Mutating a helical minibinder against an archaeal acylphosphatase

The target was an archaeal acylphosphatase with this sequence: MKRVHIFISGIVQGVFFRSNIKEKANKLNLKGFVKNLPNGKVEAIFEGKEENINEILKFCKKGPSGANIKDVEIKEGKVNNEFNSFEVRY

The starting binder, 92 residues long, had this sequence: SELAEALFRLRDLIDVIPDEYMDFKEEYKDVLSEEDERELKREVQRLIADLKKVVARLERKGASPRELRRARRRYKRKRRRVLRRMRRRILR

Predicted starting complex, target first:
Amino acid sequence: MKRVHIFISGIVQGVFFRSNIKEKANKLNLKGFVKNLPNGKVEAIFEGKEENINEILKFCKKGPSGANIKDVEIKEGKVNNEFNSFEVRY
Amino acid sequence: SELAEALFRLRDLIDVIPDEYMDFKEEYKDVLSEEDERELKREVQRLIADLKKVVARLERKGASPRELRRARRRYKRKRRRVLRRMRRRILR
């Protein structure tokens, strides 16, 4: 089990990024959240199996159609079983 | 600032609408035909395109926080109507 906290910058809001992240996170049995920030970034936390986290990070670095990913800042952390589901936060 | 927050919340609807569309699809997956899903998708896409145009116009004219909040309320209502109409159609 692994935990990552990420911040995605670029053209990443208004392009359906967080709904696509939620869909993929659910399919990959990941827990955590995704949120649009007022500064224009997308913030997410993923907890789950390392191979599934690696897969969703690959998607985050590519982004959906219409997105332009400038950077993905990744902070690894200690798993603490904080989440029961994957949620969009507002 | 009040202006920045109002603008963020209005722009955020561009992403909220797809979030709710996906929740709707999951909730009604056992009764939603492919034809009805395509129609809902078209309606959602039109609403998002219209909202993007409105946001761009309001930004260009330097709209006030009150104008931005009013637009947000209007599009929240439009969003509810799209989902309510589809629900009535599939649950007849």

The site comprised a target loop (Q13, G14, V15, F16), the helix after it (R18, S19, K22, E23), strand residues N36, L37 and V88, and loop residues P38 and Y90. Nothing was measured in a lab: the structures were predicted, and every outcome was judged by computation.

The starting binder engaged this site mainly through its first helix. Binder F8 lay against target N36, L37 and P38, while binder I14, D15 and P18 met the target's G14 to F16 stretch, joined by I48 from the second helix. Binder V16 touched target Y90, and binder M22 touched target S19 and E23. Salt bridges linked binder D12 and D19 to target R18, and binder D23 to target K22. Each candidate was made by mutating the working design, meaning the best binder so far.

Compared with the starting design, the candidate carrying P65A showed a gain in predicted affinity. Neither residue made steady contact with the target from this position in the third helix, so the contacts did not explain the gain. Alanine may have steadied the helix, since proline lacks the amide hydrogen used in helical hydrogen bonds. P65A entered the working design.

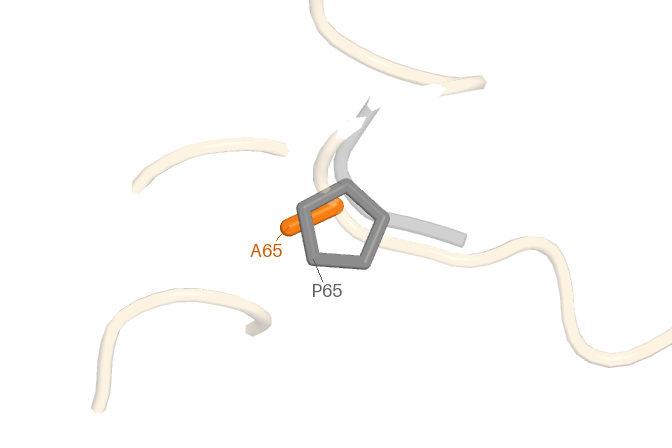
P65A, with no target residue near enough to draw; close-ups show the old side chain in gray, the new one in orange and target residues in blue. Dashes in these pictures mark polar contacts in a single prediction; only those that persist from model to model count as bonds in the text.

F8Y was predicted to leave the binder holding the target much less tightly. The phenylalanine had rested on target N36, L37 and P38, and with tyrosine the binder could not be placed reliably. The added hydroxyl may have been hard to accommodate on this patch. F8 stayed.

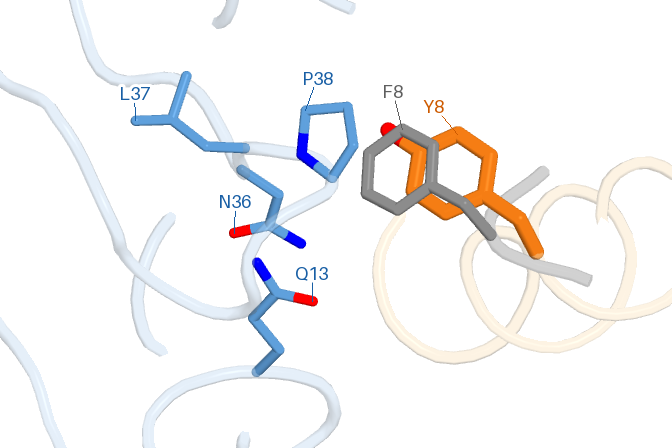
Binder F8Y beside target Q13, N36, L37 and P38.

As for P18Q, this candidate was modelled as binding far more tightly. Glutamine lay against target F16 just as proline had, and binder M22 lost its packing with target E23. With no new contact to credit, a plausible reason was that removing proline relaxed the helix carrying most of the interface. P18Q joined P65A in the working design.

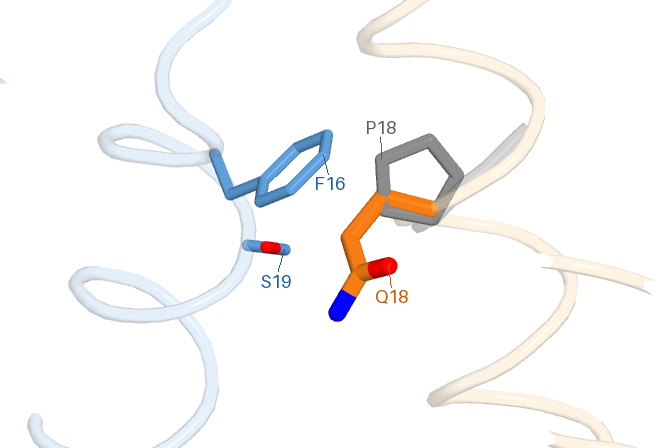
Binder P18Q beside target F16 and S19.

Relative to the working design, the candidate carrying D15H/M22W showed a large loss of predicted affinity. Binder D15 had hydrogen-bonded to target N36 and to the backbone of target G14, V15 and F16, whereas binder M22 only grazed target S19 and E23. No dependable complex emerged for the pair. Histidine seemed a poor substitute for a compact carboxylate, but its effect could not be separated from that of the bulky tryptophan. Both were dropped.

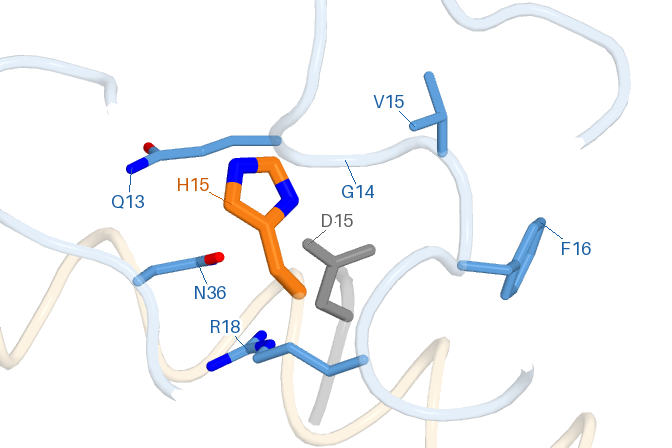
Binder D15H among target G14, V15, F16, R18 and N36.

D15E was expected to leave binding much weaker. Glutamate kept the hydrogen bonds to the target loop and N36, and even added packing against target F16 and R18 and a salt bridge to the latter. However, binder D19 lost its own bridge to target R18, and binder I48 came away from target F16. The extra methylene apparently won its contacts at the expense of others, and D15 was retained.

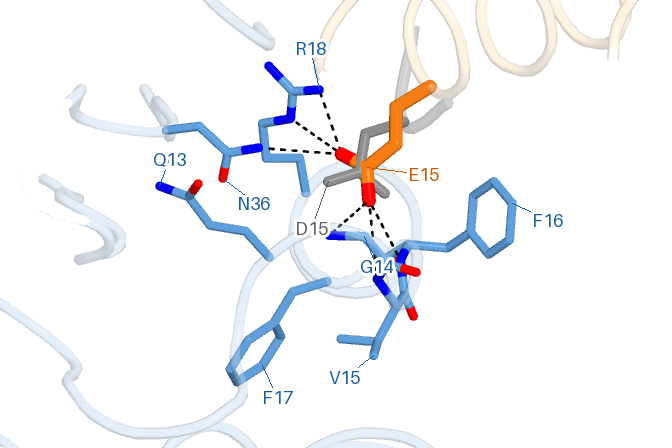
Binder D15E among target G14, V15, F16, R18 and N36.

With F8L, the prediction was for much looser binding. In place of the ring's packing on target N36, L37 and P38, there was no trustworthy arrangement of the two chains. Leucine is also hydrophobic, so the patch seemed to need the size or flat shape of phenylalanine. The mutation was set aside.

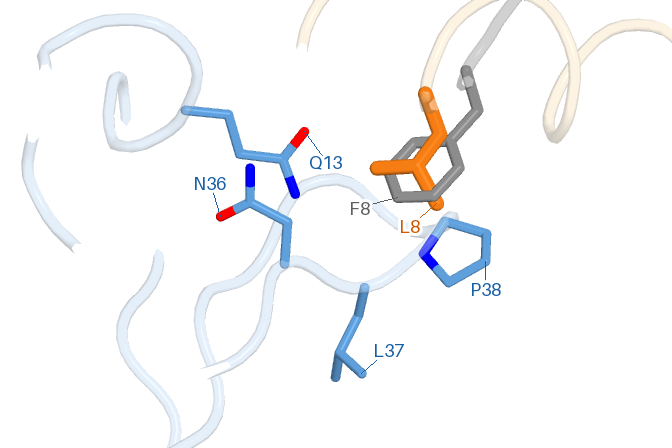
Binder F8L beside target Q13, N36, L37 and P38.

Against the working design, the Q18T candidate showed a steep fall in computed affinity. Glutamine had touched target F16, while threonine left the binder's placement uncertain. Threonine branches at its beta carbon and suits helices poorly, so it may have brought back a difficulty like that of proline. Binder Q18 stayed.

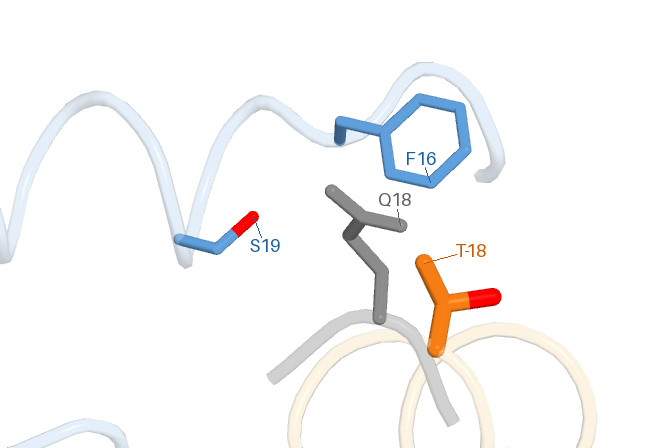
Binder Q18T beside target F16 and S19.

D15K/Q18Y was predicted to leave the binder attached far less tightly. It replaced both the aspartate bonded to the target loop and the glutamine on target F16, and gave no reliable binding geometry. Lysine reversed a charge near target R18 and tyrosine added bulk, so either could have contributed. Neither was kept.

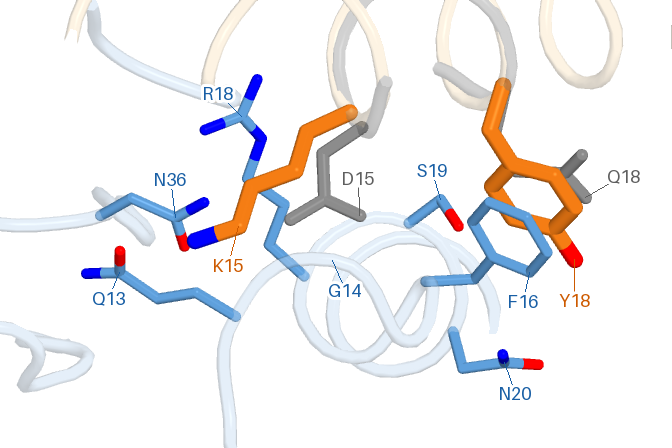
Binder D15K/Q18Y laid onto the earlier design's pose, near target G14, F16, R18, S19 and N36.

In the case of Q18A, modelled binding was about as tight as that of the working design. Alanine still touched target F16, which suggested that glutamine's amide was dispensable and that a small residue comfortable in a helix was enough. With nothing gained, the working design kept Q18.

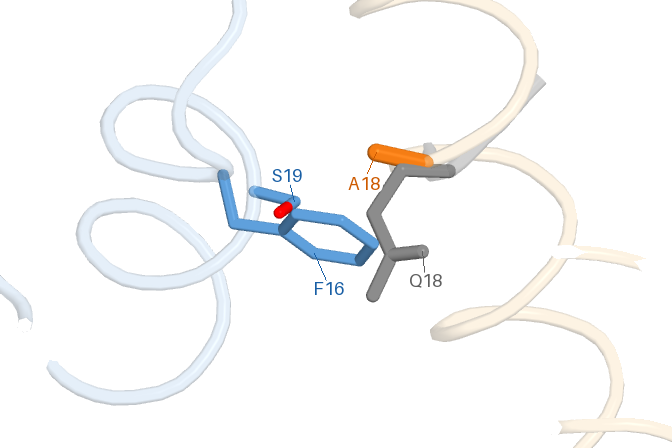
Binder Q18A beside target F16 and S19.

In comparison with the working design, the F8Y/I14V candidate showed a large drop in predicted affinity. Here tyrosine kept the packing on target N36, L37 and P38 and added a hydrogen bond to the N36 backbone. The shorter valine only brushed target G14 and F16, where isoleucine had sat against G14. F8Y alone had fared badly in an earlier design, so the valine's share remained unknown. Both were discarded.

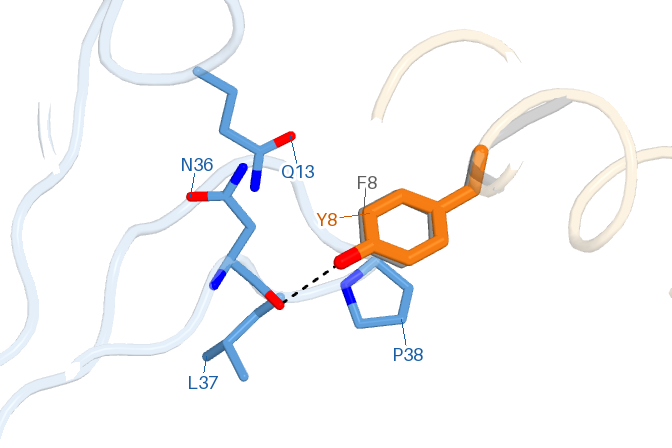
The binder's F8Y mutation with target Q13, N36, L37 and P38.

D15N was computed to leave the binder with a much weaker hold. Aspartate's hydrogen bonds to the target loop and N36 gave way to a complex that could not be modelled with confidence. Asparagine has nearly the same size, but it is neutral and swaps an acceptor oxygen for a donor group. This suggested that the loop's backbone amides favored a charged acceptor. D15 remained.

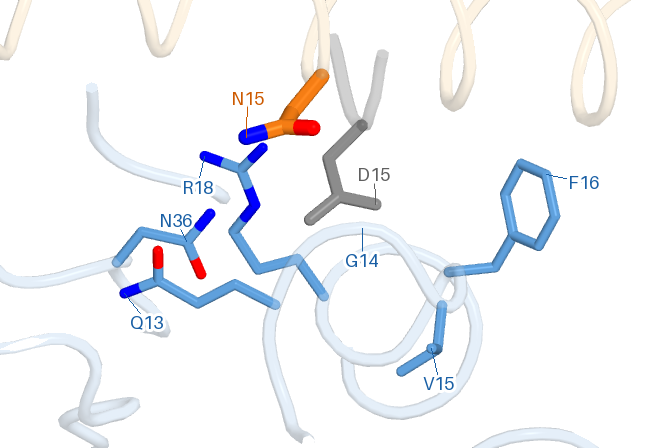
Binder D15N among target G14, V15, F16, R18 and N36.

For F8Y/R9G, predicted binding was far looser. Tyrosine hydrogen-bonded to the backbone of target N36 and lay against L37 and P38, while glycine gave up the arginine's faint contact with target Y90. Glycine may also have loosened the helix, though it was not tested alone. The pair was rejected despite its new hydrogen bond.

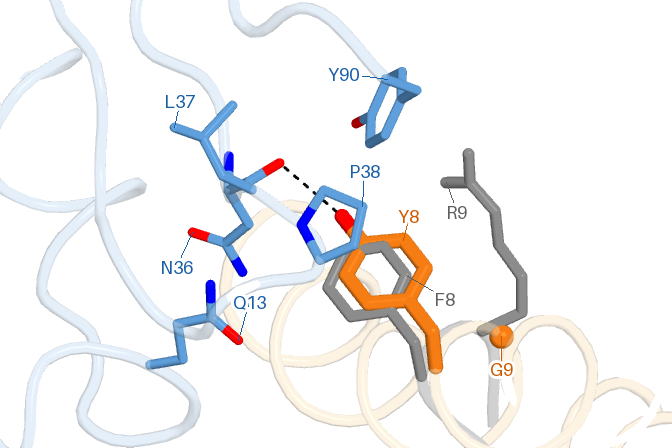
Binder F8Y/R9G with target Q13, N36, L37, P38 and Y90.

Next to the working design, the candidate carrying D15A showed a large loss of expected affinity. A methyl group cannot make aspartate's hydrogen bonds to the target loop or N36, and the binder found no well-defined position. This supported the idea that the carboxylate served as an anchor, and it was kept.

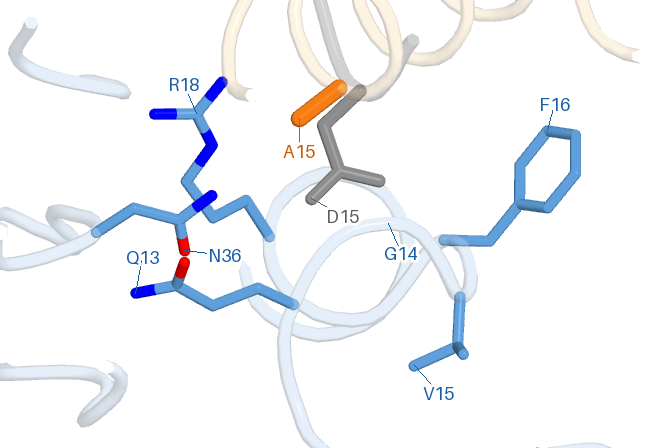
Binder D15A among target G14, V15, F16, R18 and N36.

D15N/Q18N was predicted to leave the target much less tightly bound. The original residues had held the target loop, including F16, but the new complex was too uncertain for its contacts to be read. D15N alone had been enough for a large loss, so little could be learned about asparagine at binder position 18. Neither mutation went forward.

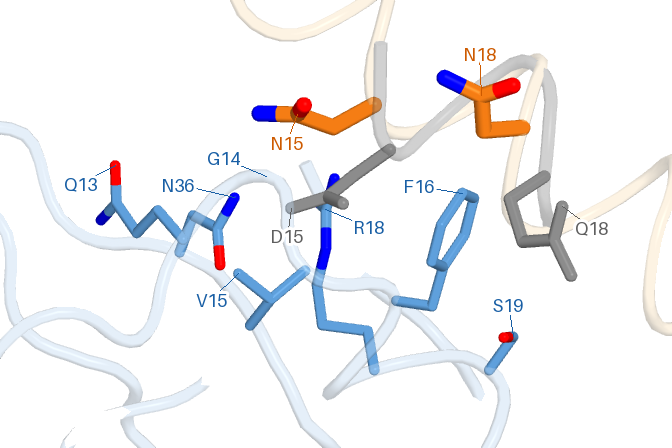
Binder D15N/Q18N among target G14, V15, F16, R18, S19 and N36.

As for D12N, the binder was modelled as binding much more loosely. Asparagine kept a hydrogen bond to target N36, but the salt bridge with target R18 became an ordinary hydrogen bond. Binder Q18 gained packing and a backbone hydrogen bond with target V15, which did not compensate. The charge pairing therefore seemed important, and D12 stayed.

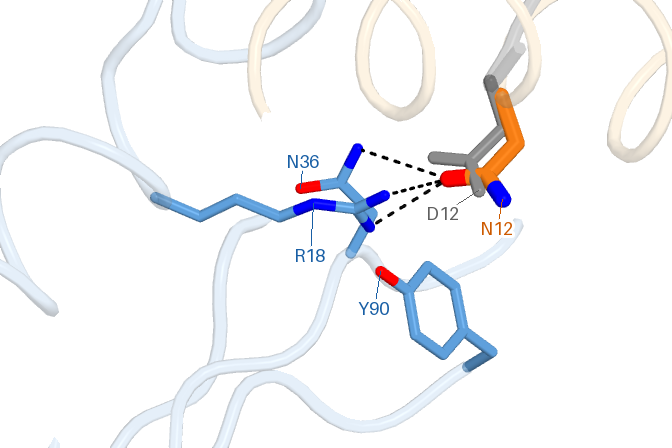
Binder D12N beside target R18, N36 and Y90.

Compared with the working design, the Q18L candidate showed a sharp decline in predicted affinity. Leucine still lay on target F16, but binder I48 lost its contact with that ring. Leucine suits helices well, so helix preference could not be the whole story at this position. Its branched bulk may have disturbed the packing around target F16. It was not adopted.

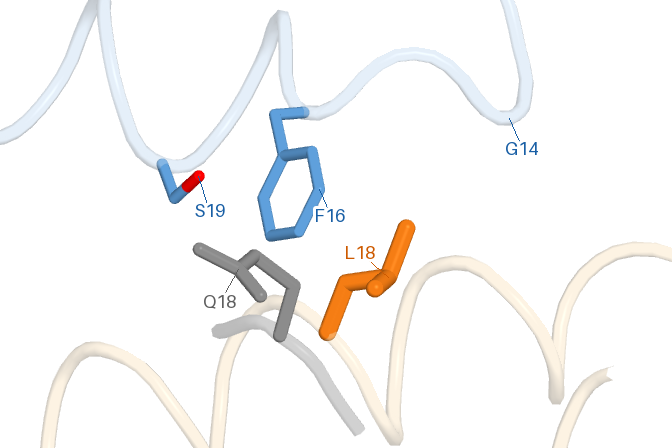
Binder Q18L beside target G14, F16 and S19.

L13S/V55I was expected to leave the binder holding the target more tightly. Neither position, in the first and second helices respectively, made steady target contact before or after, but binder M22 regained its packing on target E23. A small adjustment between the binder's helices was a possible cause, although neither mutation could be credited alone. Both entered the working design.

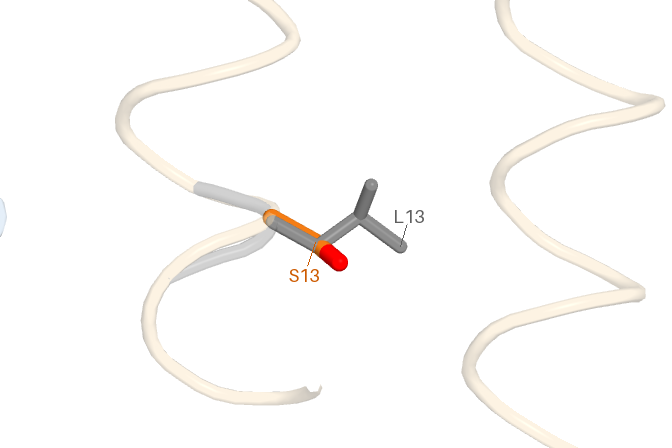
Binder L13S, with no target residue near enough to draw.

With E27K, predicted binding was about the same as for the working design. Neither side chain had a lasting contact with the target. Elsewhere, binder D15 lost its packing on target G14 and its hydrogen bonds to the backbone of target V15 and F16, and came against target R18. Binder Q18 gained packing and a backbone hydrogen bond with target G14. These shifts may have offset one another, and E27K was not carried forward.

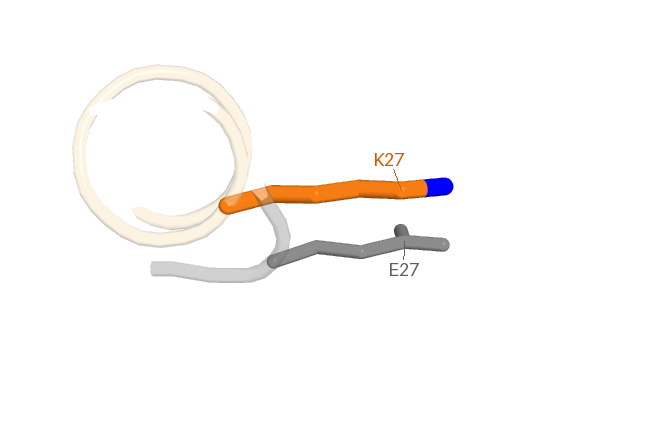
Binder E27K, with no target residue near enough to draw.

The best design overall carried L13S/P18Q/V55I/P65A. It had a confidently modelled interface and was predicted to bind far better than the start.

Its sequence was: SELAEALFRLRDSIDVIQDEYMDFKEEYKDVLSEEDERELKREVQRLIADLKKVIARLERKGASARELRRARRRYKRKRRRVLRRMRRRILR

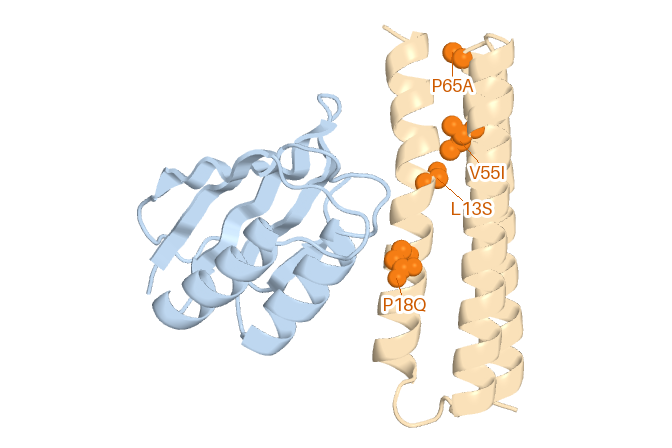
The whole final complex, with the target in pale blue, the binder in pale orange and the side chains that differ from the start as orange spheres.

Taken together, the predictions favored a binder that presented acidic side chains along one helix. Binder position 15 needed aspartate facing target N36 and the backbone of target G14, V15 and F16, since lengthening, neutralizing or removing its carboxylate each cost heavily. Binder position 12 favored a charged aspartate over asparagine opposite target R18. Binder position 8 favored phenylalanine on target N36, L37 and P38, with both tyrosine and leucine to be avoided. At binder position 18, glutamine or alanine suited the space beside target F16, which binder I48 also touched, whereas proline, threonine and leucine did not.

The rest of the modelled interface paired binder D19 and D23 with target R18 and K22, and set binder I14, V16 and M22 against target G14, Y90 and E23, though none of these binder residues was varied alone. Extra contacts were no guarantee of a better design. The predictions favored keeping the binder's F8, D12 and D15 intact, replacing prolines within its helices, and seeking further gains at positions away from the target.